# Shaping a minibinder against mannose-1-phosphate guanylyltransferase

The target, mannose-1-phosphate guanylyltransferase from Eubacteriales: MDRFAVIMAGGAGSRLWPLSRESRPKQFIELCDGKCMLLQTIDRIREIVPYDKCFIITNKKLFDITRKTVEDIIPVSNIILEPMRKNTAACIAYAAMILKEKAGQGVLCFIPADGYVGDENSYRAAVMQACRAAEETNNLVVIGITPTYPSTGYGYIHIASEKAENGAYKVERFVEKPDLATAERYMKSGDYLWNSGILVGTAEAILKNVKKYLPNHFDSLSRAVKAENNGQLPLAIENAYNMLENISFDNGVLEKCSAISAVKGRFDWDDIGSLGALPRVLGTDKDGNAIKGNYVGIDTSNTIICGNDMLVAAVGVNNMVIAVTQDAVLVCPKDRVQDVKALVGRLKEKGLERYL

The starting design, an 82-residue minibinder: MKIIFENFEVGADNGQLKVSILFEKDGKEIELDIYKSGKKFQAIKMILLSSDDDEDNEKFDIELIGEFDSKDDAIEFVKKLI

The site spanned a target helix bearing Lys60, Lys61, Phe63 and Asp64, a strand and loop running from Ile79 to Asn87, and a helical region around Pro234, Leu235, Glu238 and Asn242. The binder met it with five strands and their loops. All structures and binding outcomes here came from computation, not measurement.

Each design was made from, and compared with, the best so far, called the baseline. Mutated residues always belong to the binder, and the partners they touch belong to the target.

## Across the binder's sheet

The first design put valine in place of Asn7, asparagine in place of Ser37, serine in place of Glu58 and methionine in place of Ile62. Asn7 had hydrogen-bonded to Asp64 and Ser37 to the Gly231 backbone, Glu58 had formed a salt bridge with Arg85, and Ile62 had rested against Glu238 and Asn242. The predicted loss was large, and the baseline stayed. No reliable pose emerged, leaving the cause unresolved.

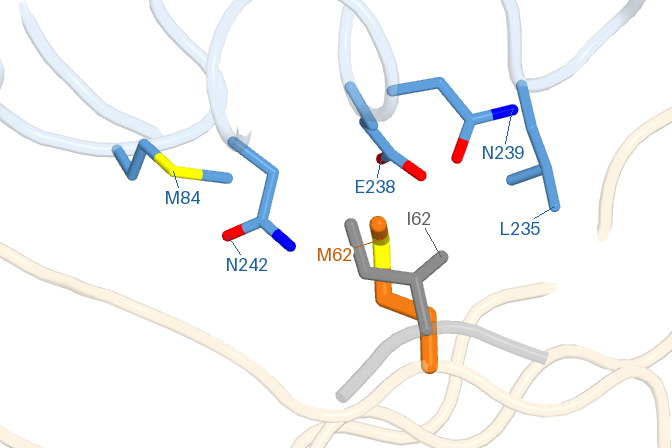
Methionine in place of Ile62 near Glu238 and Asn242, with the old side chain gray, the new one orange and target residues blue. Dashes in these pictures mark polar contacts in a single prediction; the text counts only contacts that most of the models share.

The second design had arginine in place of Phe5, histidine in place of Ser20, alanine in place of Ile44 and glutamate in place of Asp54. Phe5 had lain against Lys60 and Lys61, Ser20 had grazed Lys60, Ile44 had covered Pro234 and Leu235, and Asp54 had paired with Arg15 and Lys341. Predicted affinity increased, and all four mutations entered the baseline. Arg5 hydrogen-bonded to the Lys61 backbone, His20 leaned on Lys60, and Ala44 kept only Leu235. The longer Glu54 retained both salt bridges and also packed against Lys341, while the binder's Glu29 gained a salt bridge to Lys61. Better engagement of these lysines may explain the gain, though no mutation was isolated.

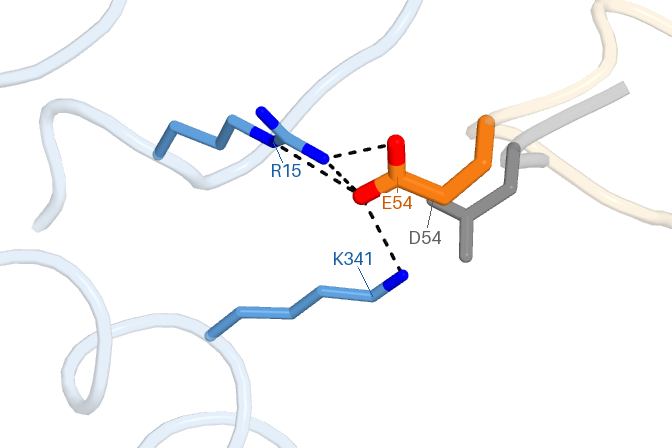
Glutamate in place of Asp54, with the target's Arg15 and Lys341.

Next came leucine in place of Arg5, tyrosine in place of Leu17, phenylalanine in place of Leu22 and phenylalanine in place of Glu55. Arg5 had bonded to the Lys61 backbone, the leucines had touched Lys60 and Lys61 respectively, and Glu55 had reached Asn87 through its backbone. The modelled interface deteriorated. Leu5 settled on Phe63 and Asp64, Phe22 touched both lysines, and Phe55 kept the backbone bond, but Tyr17 found no stable partner. The binder's Asn7 also lost Asp64, so the new packing perhaps failed to repay the lost polar contacts.

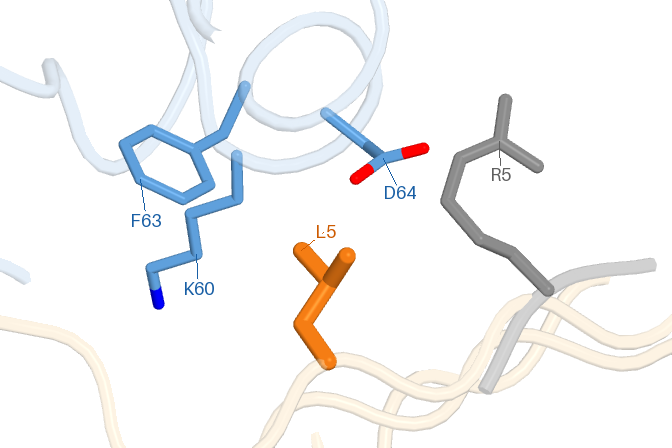
Leucine in place of Arg5 near Lys60, Phe63 and Asp64, with the old binder laid onto the new pose.

## The loop facing the target's Leu81

The fourth design placed glutamate in place of Asp13, which had touched Leu81 and shared a backbone hydrogen bond with Ile79, and isoleucine in place of Gly15, which had no lasting contact. The pair was predicted to strengthen binding and joined the baseline. Glu13 moved to Ser77, while Ile15 packed against Leu81, Pro83 and Ile237. Between them, the binder's Asn14 gained contacts with Ile80 and Leu81. Covering a hydrophobic patch that glycine could not reach is a plausible reason, although Glu13 may have contributed.

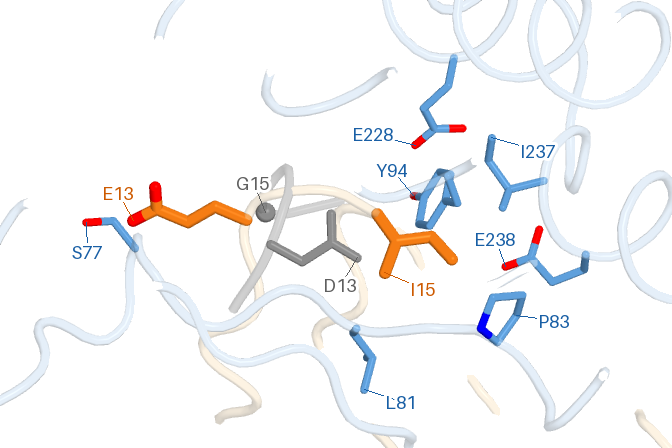
Glutamate in place of Asp13 and isoleucine in place of Gly15, with Ser77, Leu81, Pro83 and Ile237.

## The basic residues and the surface around Glu238

The fifth design carried aspartate in place of His20, alanine in place of Glu31, valine in place of Asp56 and methionine in place of Leu64. His20 had packed on Lys60, Glu31 and Asp56 had formed salt bridges with Lys60 and Arg85 respectively, and Leu64 had touched Pro234. A predicted loss followed. Asp20 and Ala31 scarcely reached Lys60, Val56 kept its backbone bonds without the salt bridge, and Met64 still met Pro234. Giving up the charge pairs probably mattered.

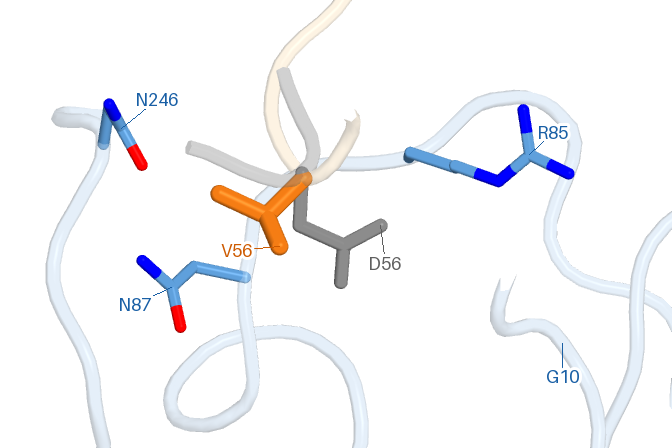
Valine in place of Asp56, with Arg85, Asn87 and Asn246.

The sixth had aspartate in place of Asn7, the partner of Asp64, and threonine in place of Ile62, which had rested on Glu238 and Asn242. Predicted affinity fell sharply. Asp7 left Asp64 and only brushed Arg67, as might be expected when like charges repel. Thr62 traded its packing for a hydrogen bond to Asn239, possibly a poor exchange. Either mutation could have been responsible.

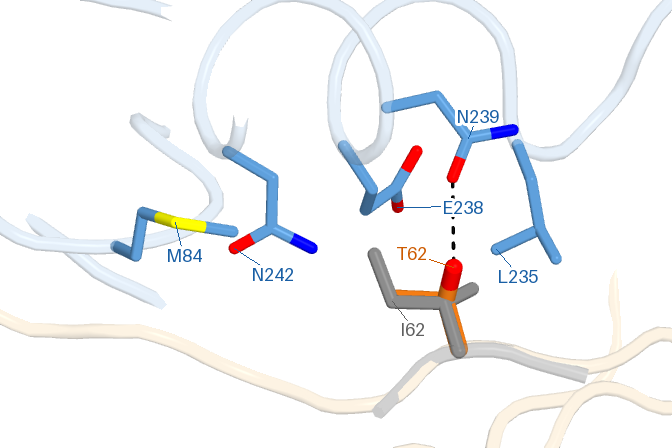
Threonine in place of Ile62, with Glu238, Asn239 and Asn242.

The seventh put lysine in place of Glu29, which had paired with Lys61, and phenylalanine in place of Tyr35, which had hydrogen-bonded to Lys60 and Glu238 and packed against Leu235 and Glu238. This was predicted to weaken binding. Lys29 held no contact, consistent with a positive charge facing another. Phe35 preserved the packing but had no hydroxyl to link Lys60 and Glu238, so both mutations likely carried a cost.

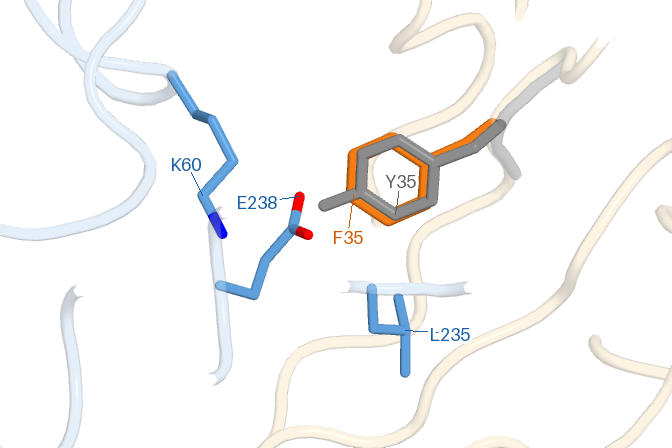
Phenylalanine in place of Tyr35, with Lys60, Leu235 and Glu238.

The eighth design had asparagine in place of Glu55 and glutamine in place of Glu58. The Glu55 backbone had bonded to Asn87 and Asn246, while Glu58 had formed salt bridges with Lys61 and Arg85. Predicted affinity decreased. Asn55 kept only the Asn87 bond. Gln58 retained its hydrogen bonds and packing along Arg85 and Lys86 but lost both salt bridges. Because glutamine closely matches glutamate in shape, this suggested that the charge itself was useful.

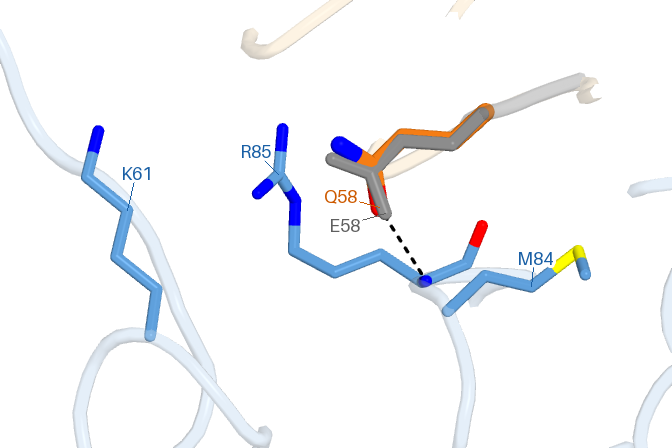
Glutamine in place of Glu58, with Lys61, Met84 and Arg85.

The ninth combined phenylalanine in place of Tyr35, phenylalanine in place of Met46, asparagine in place of Asp53 and glutamine in place of Glu55. Tyr35 had linked Lys60 and Glu238, Met46 had skimmed Lys60 and Met84, Asp53 had paired with Arg85, and Glu55 had made its backbone bonds. The result was a predicted loss. Phe46 gained packing on Glu238 and Gln55 kept the backbone bonds, but Phe35 again lacked the hydroxyl's bonds, and Asn53 offered Arg85 only a neutral hydrogen bond. Weaker polar contacts were the likely cause.

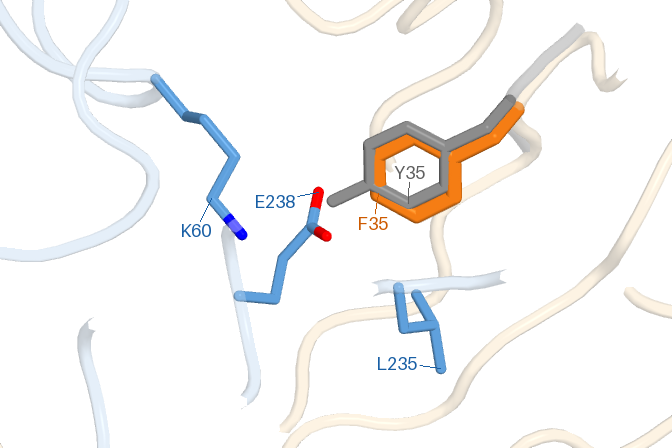
Phenylalanine in place of Tyr35 in this design, beside Lys60, Leu235 and Glu238.

The tenth design used glycine in place of Glu29 and glutamine in place of Asp56, whose carboxylates had paired with Lys61 and Arg85 respectively. The modelled interface deteriorated badly. Gly29 had no steady partner, and Gln56 kept its backbone bonds to Lys86 and Asn87 while reaching the backbone of the target's Ala12. That new bond apparently could not replace the salt bridges.

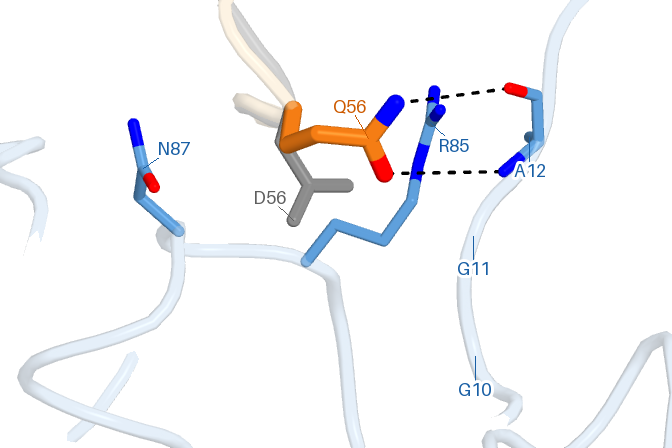
Glutamine in place of Asp56, with the target's Ala12, Arg85 and Asn87.

## The edge strand and its neighbours

The eleventh design had glycine in place of Ile15, isoleucine in place of Glu24, glutamate in place of Ser51 and proline in place of Ile62. Ile15 had covered the Leu81 patch, Glu24 had no regular partner, Ser51 had hydrogen-bonded to Arg85, and Ile62 had packed on Glu238 and Asn242. The predicted loss was severe. Glu51 gained salt bridges to Lys61 and Arg85, but Gly15 and Ile24 held no contacts and Pro62 made only glancing ones. Proline lacks a backbone NH and may have distorted the strand, which would fit the loss of the binder Asp56's backbone bond to Lys86.

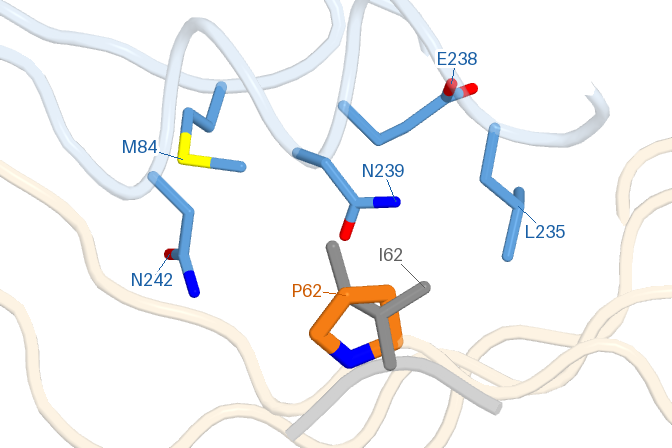
Proline in place of Ile62, with Leu235, Glu238, Asn239 and Asn242.

The twelfth introduced tyrosine in place of Leu22, glycine in place of Tyr35, leucine in place of Ala44 and leucine in place of Glu58. Leu22 had touched Lys61, Ala44 had touched Leu235, and Tyr35 and Glu58 had made their polar links. Predicted affinity dropped steeply, with no trustworthy pose to inspect. Removing the tyrosine and the carboxylate together may have left too little to position the binder.

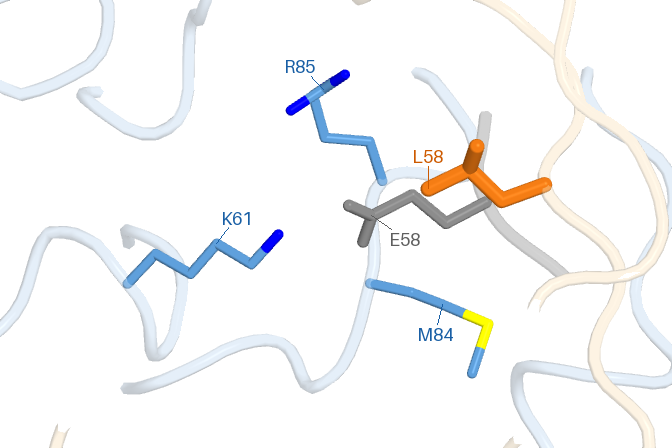
Leucine in place of Glu58, with Lys61, Met84 and Arg85.

The thirteenth put arginine in place of Glu9, which had only brushed Arg67, and tyrosine in place of Glu58, the partner of Lys61 and Arg85. These were predicted to weaken binding greatly. Arg9 merely grazed Phe63. Tyr58 still packed against and hydrogen-bonded to Arg85, but lost both salt bridges and the backbone pairing with that residue. Charge and strand pairing probably both suffered, though Arg9 may have shared the blame.

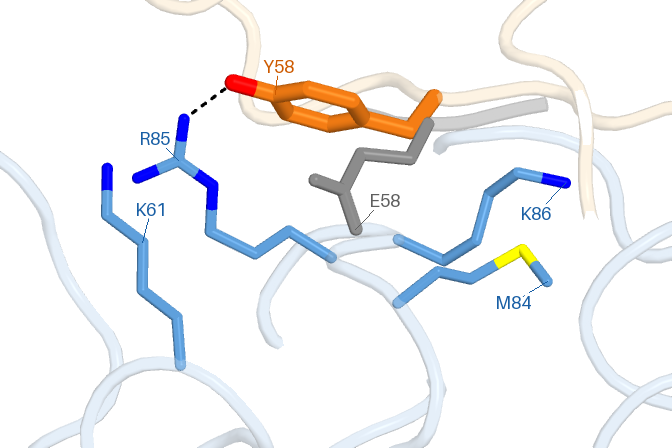
Tyrosine in place of Glu58, with Lys61, Arg85 and Lys86.

## Around the target's Lys60 and Lys61

The fourteenth design had lysine in place of Arg5, by now packed against Lys61, and alanine in place of Tyr35, the link between Lys60 and Glu238. The modelled interface worsened. Lys5 bonded to the Lys61 backbone and formed a salt bridge with Asp64, whereas Ala35 lost steady contact altogether. The missing tyrosine seemed the likelier cause.

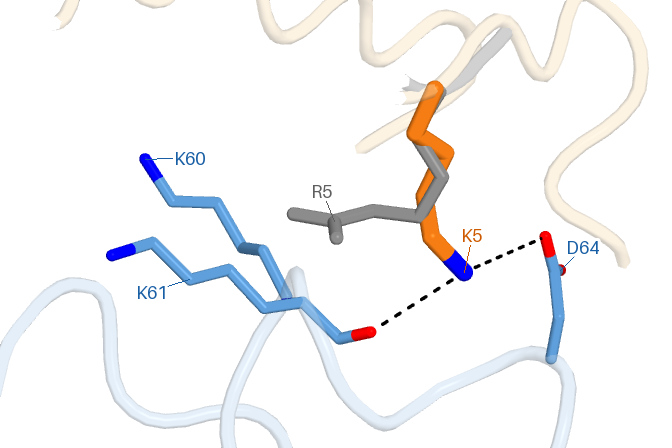
Lysine in place of Arg5, with Lys60, Lys61 and Asp64.

The fifteenth carried asparagine in place of Glu29, glutamate in place of Tyr35, histidine in place of Ala44 and lysine in place of Met46. The old residues had, respectively, paired with Lys61, linked Lys60 and Glu238, touched Leu235, and skimmed Lys60 and Met84. A large predicted loss resulted, without a dependable pose. Glu35 might have repelled Glu238, but no contacts were available to support that idea.

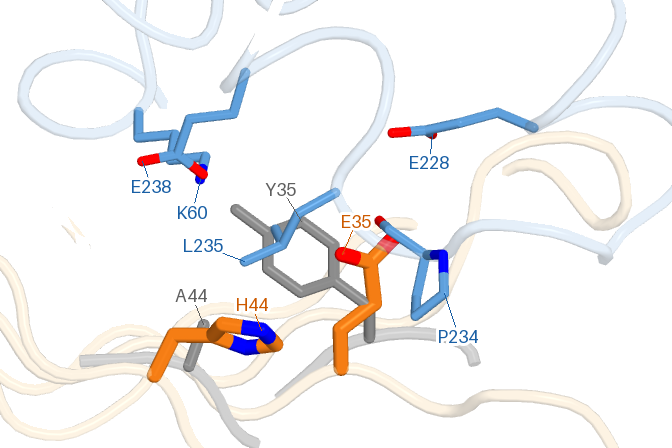
Glutamate in place of Tyr35 and histidine in place of Ala44, with Lys60, Pro234, Leu235 and Glu238.

The sixteenth put glutamine in place of Ile15, tyrosine in place of Glu31, valine in place of Glu55 and isoleucine in place of Lys59. Ile15 had covered the hydrophobic patch, Glu31 had paired with Lys60, Glu55 had made backbone bonds, and Lys59 had grazed Lys86 and Asn242. Predicted affinity declined. Gln15 exchanged packing for hydrogen bonds to Tyr94 and the Leu81 backbone, and Tyr31 exchanged a salt bridge for packing. Val55 kept its bonds and added packing on Asn246, while Ile59 remained peripheral. Positions 15 and 31 had each, it seemed, received chemistry less suited to their partners.

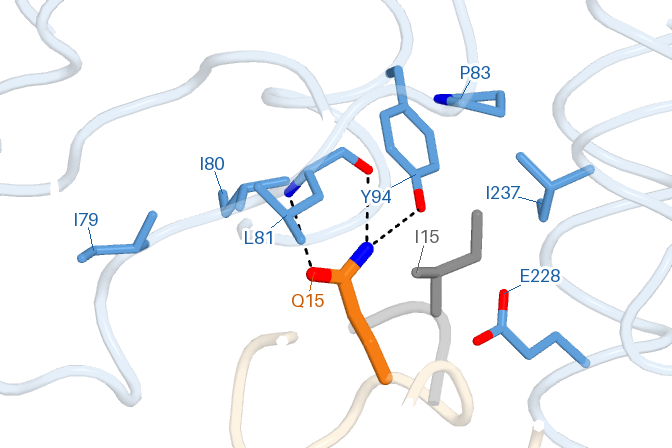
Glutamine in place of Ile15, with Leu81, Pro83, Tyr94 and Ile237.

## The interface as a whole

The fourth design remained the best, carrying Arg5, Glu13, Ile15, His20, Ala44 and Glu54. Its interface was modelled with confidence, and its predicted binding was far stronger than the starting design's.

Its sequence: MKIIRENFEVGAENIQLKVHILFEKDGKEIELDIYKSGKKFQAAKMILLSSDDEEDNEKFDIELIGEFDSKDDAIEFVKKLI

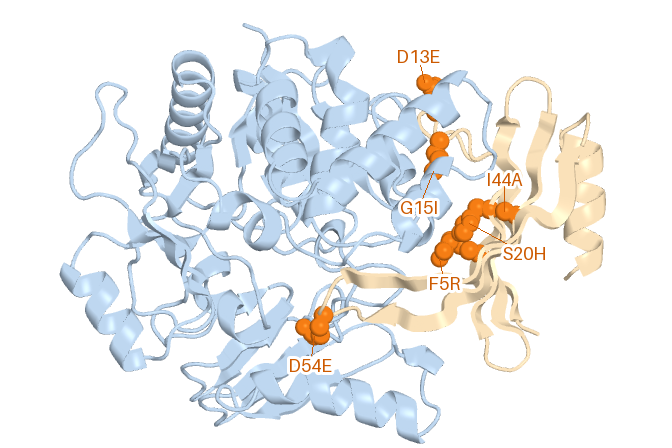
The final complex, with the target pale blue, the binder pale orange and side chains that differ from the start as orange spheres.

Since mutations always came in groups, preferences at single positions are inferences. The predictions favor binder carboxylates facing the target's basic residues: Glu29 at Lys61, Glu31 and Asp33 at Lys60, Asp53 and Asp56 at Arg85, Glu58 between Lys61 and Arg85, and Glu54 at Arg15 and Lys341. They also favor an intact edge strand, with binder positions 56 and 58 pairing with the backbone of the target's Arg85 to Asn87.

Elsewhere on the binder, they favor Tyr35, whose ring covers Leu235 while its hydroxyl links Lys60 and Glu238; a hydrophobic Ile15 against Leu81, Pro83 and Ile237; Ile62 against Glu238 and Asn242; and a neutral Asn7 beside Asp64. They argue against neutralizing the salt bridges, placing like charges together, putting proline in the edge strand, or trading the packing of Ile15 and Ile62 for hydrogen bonds.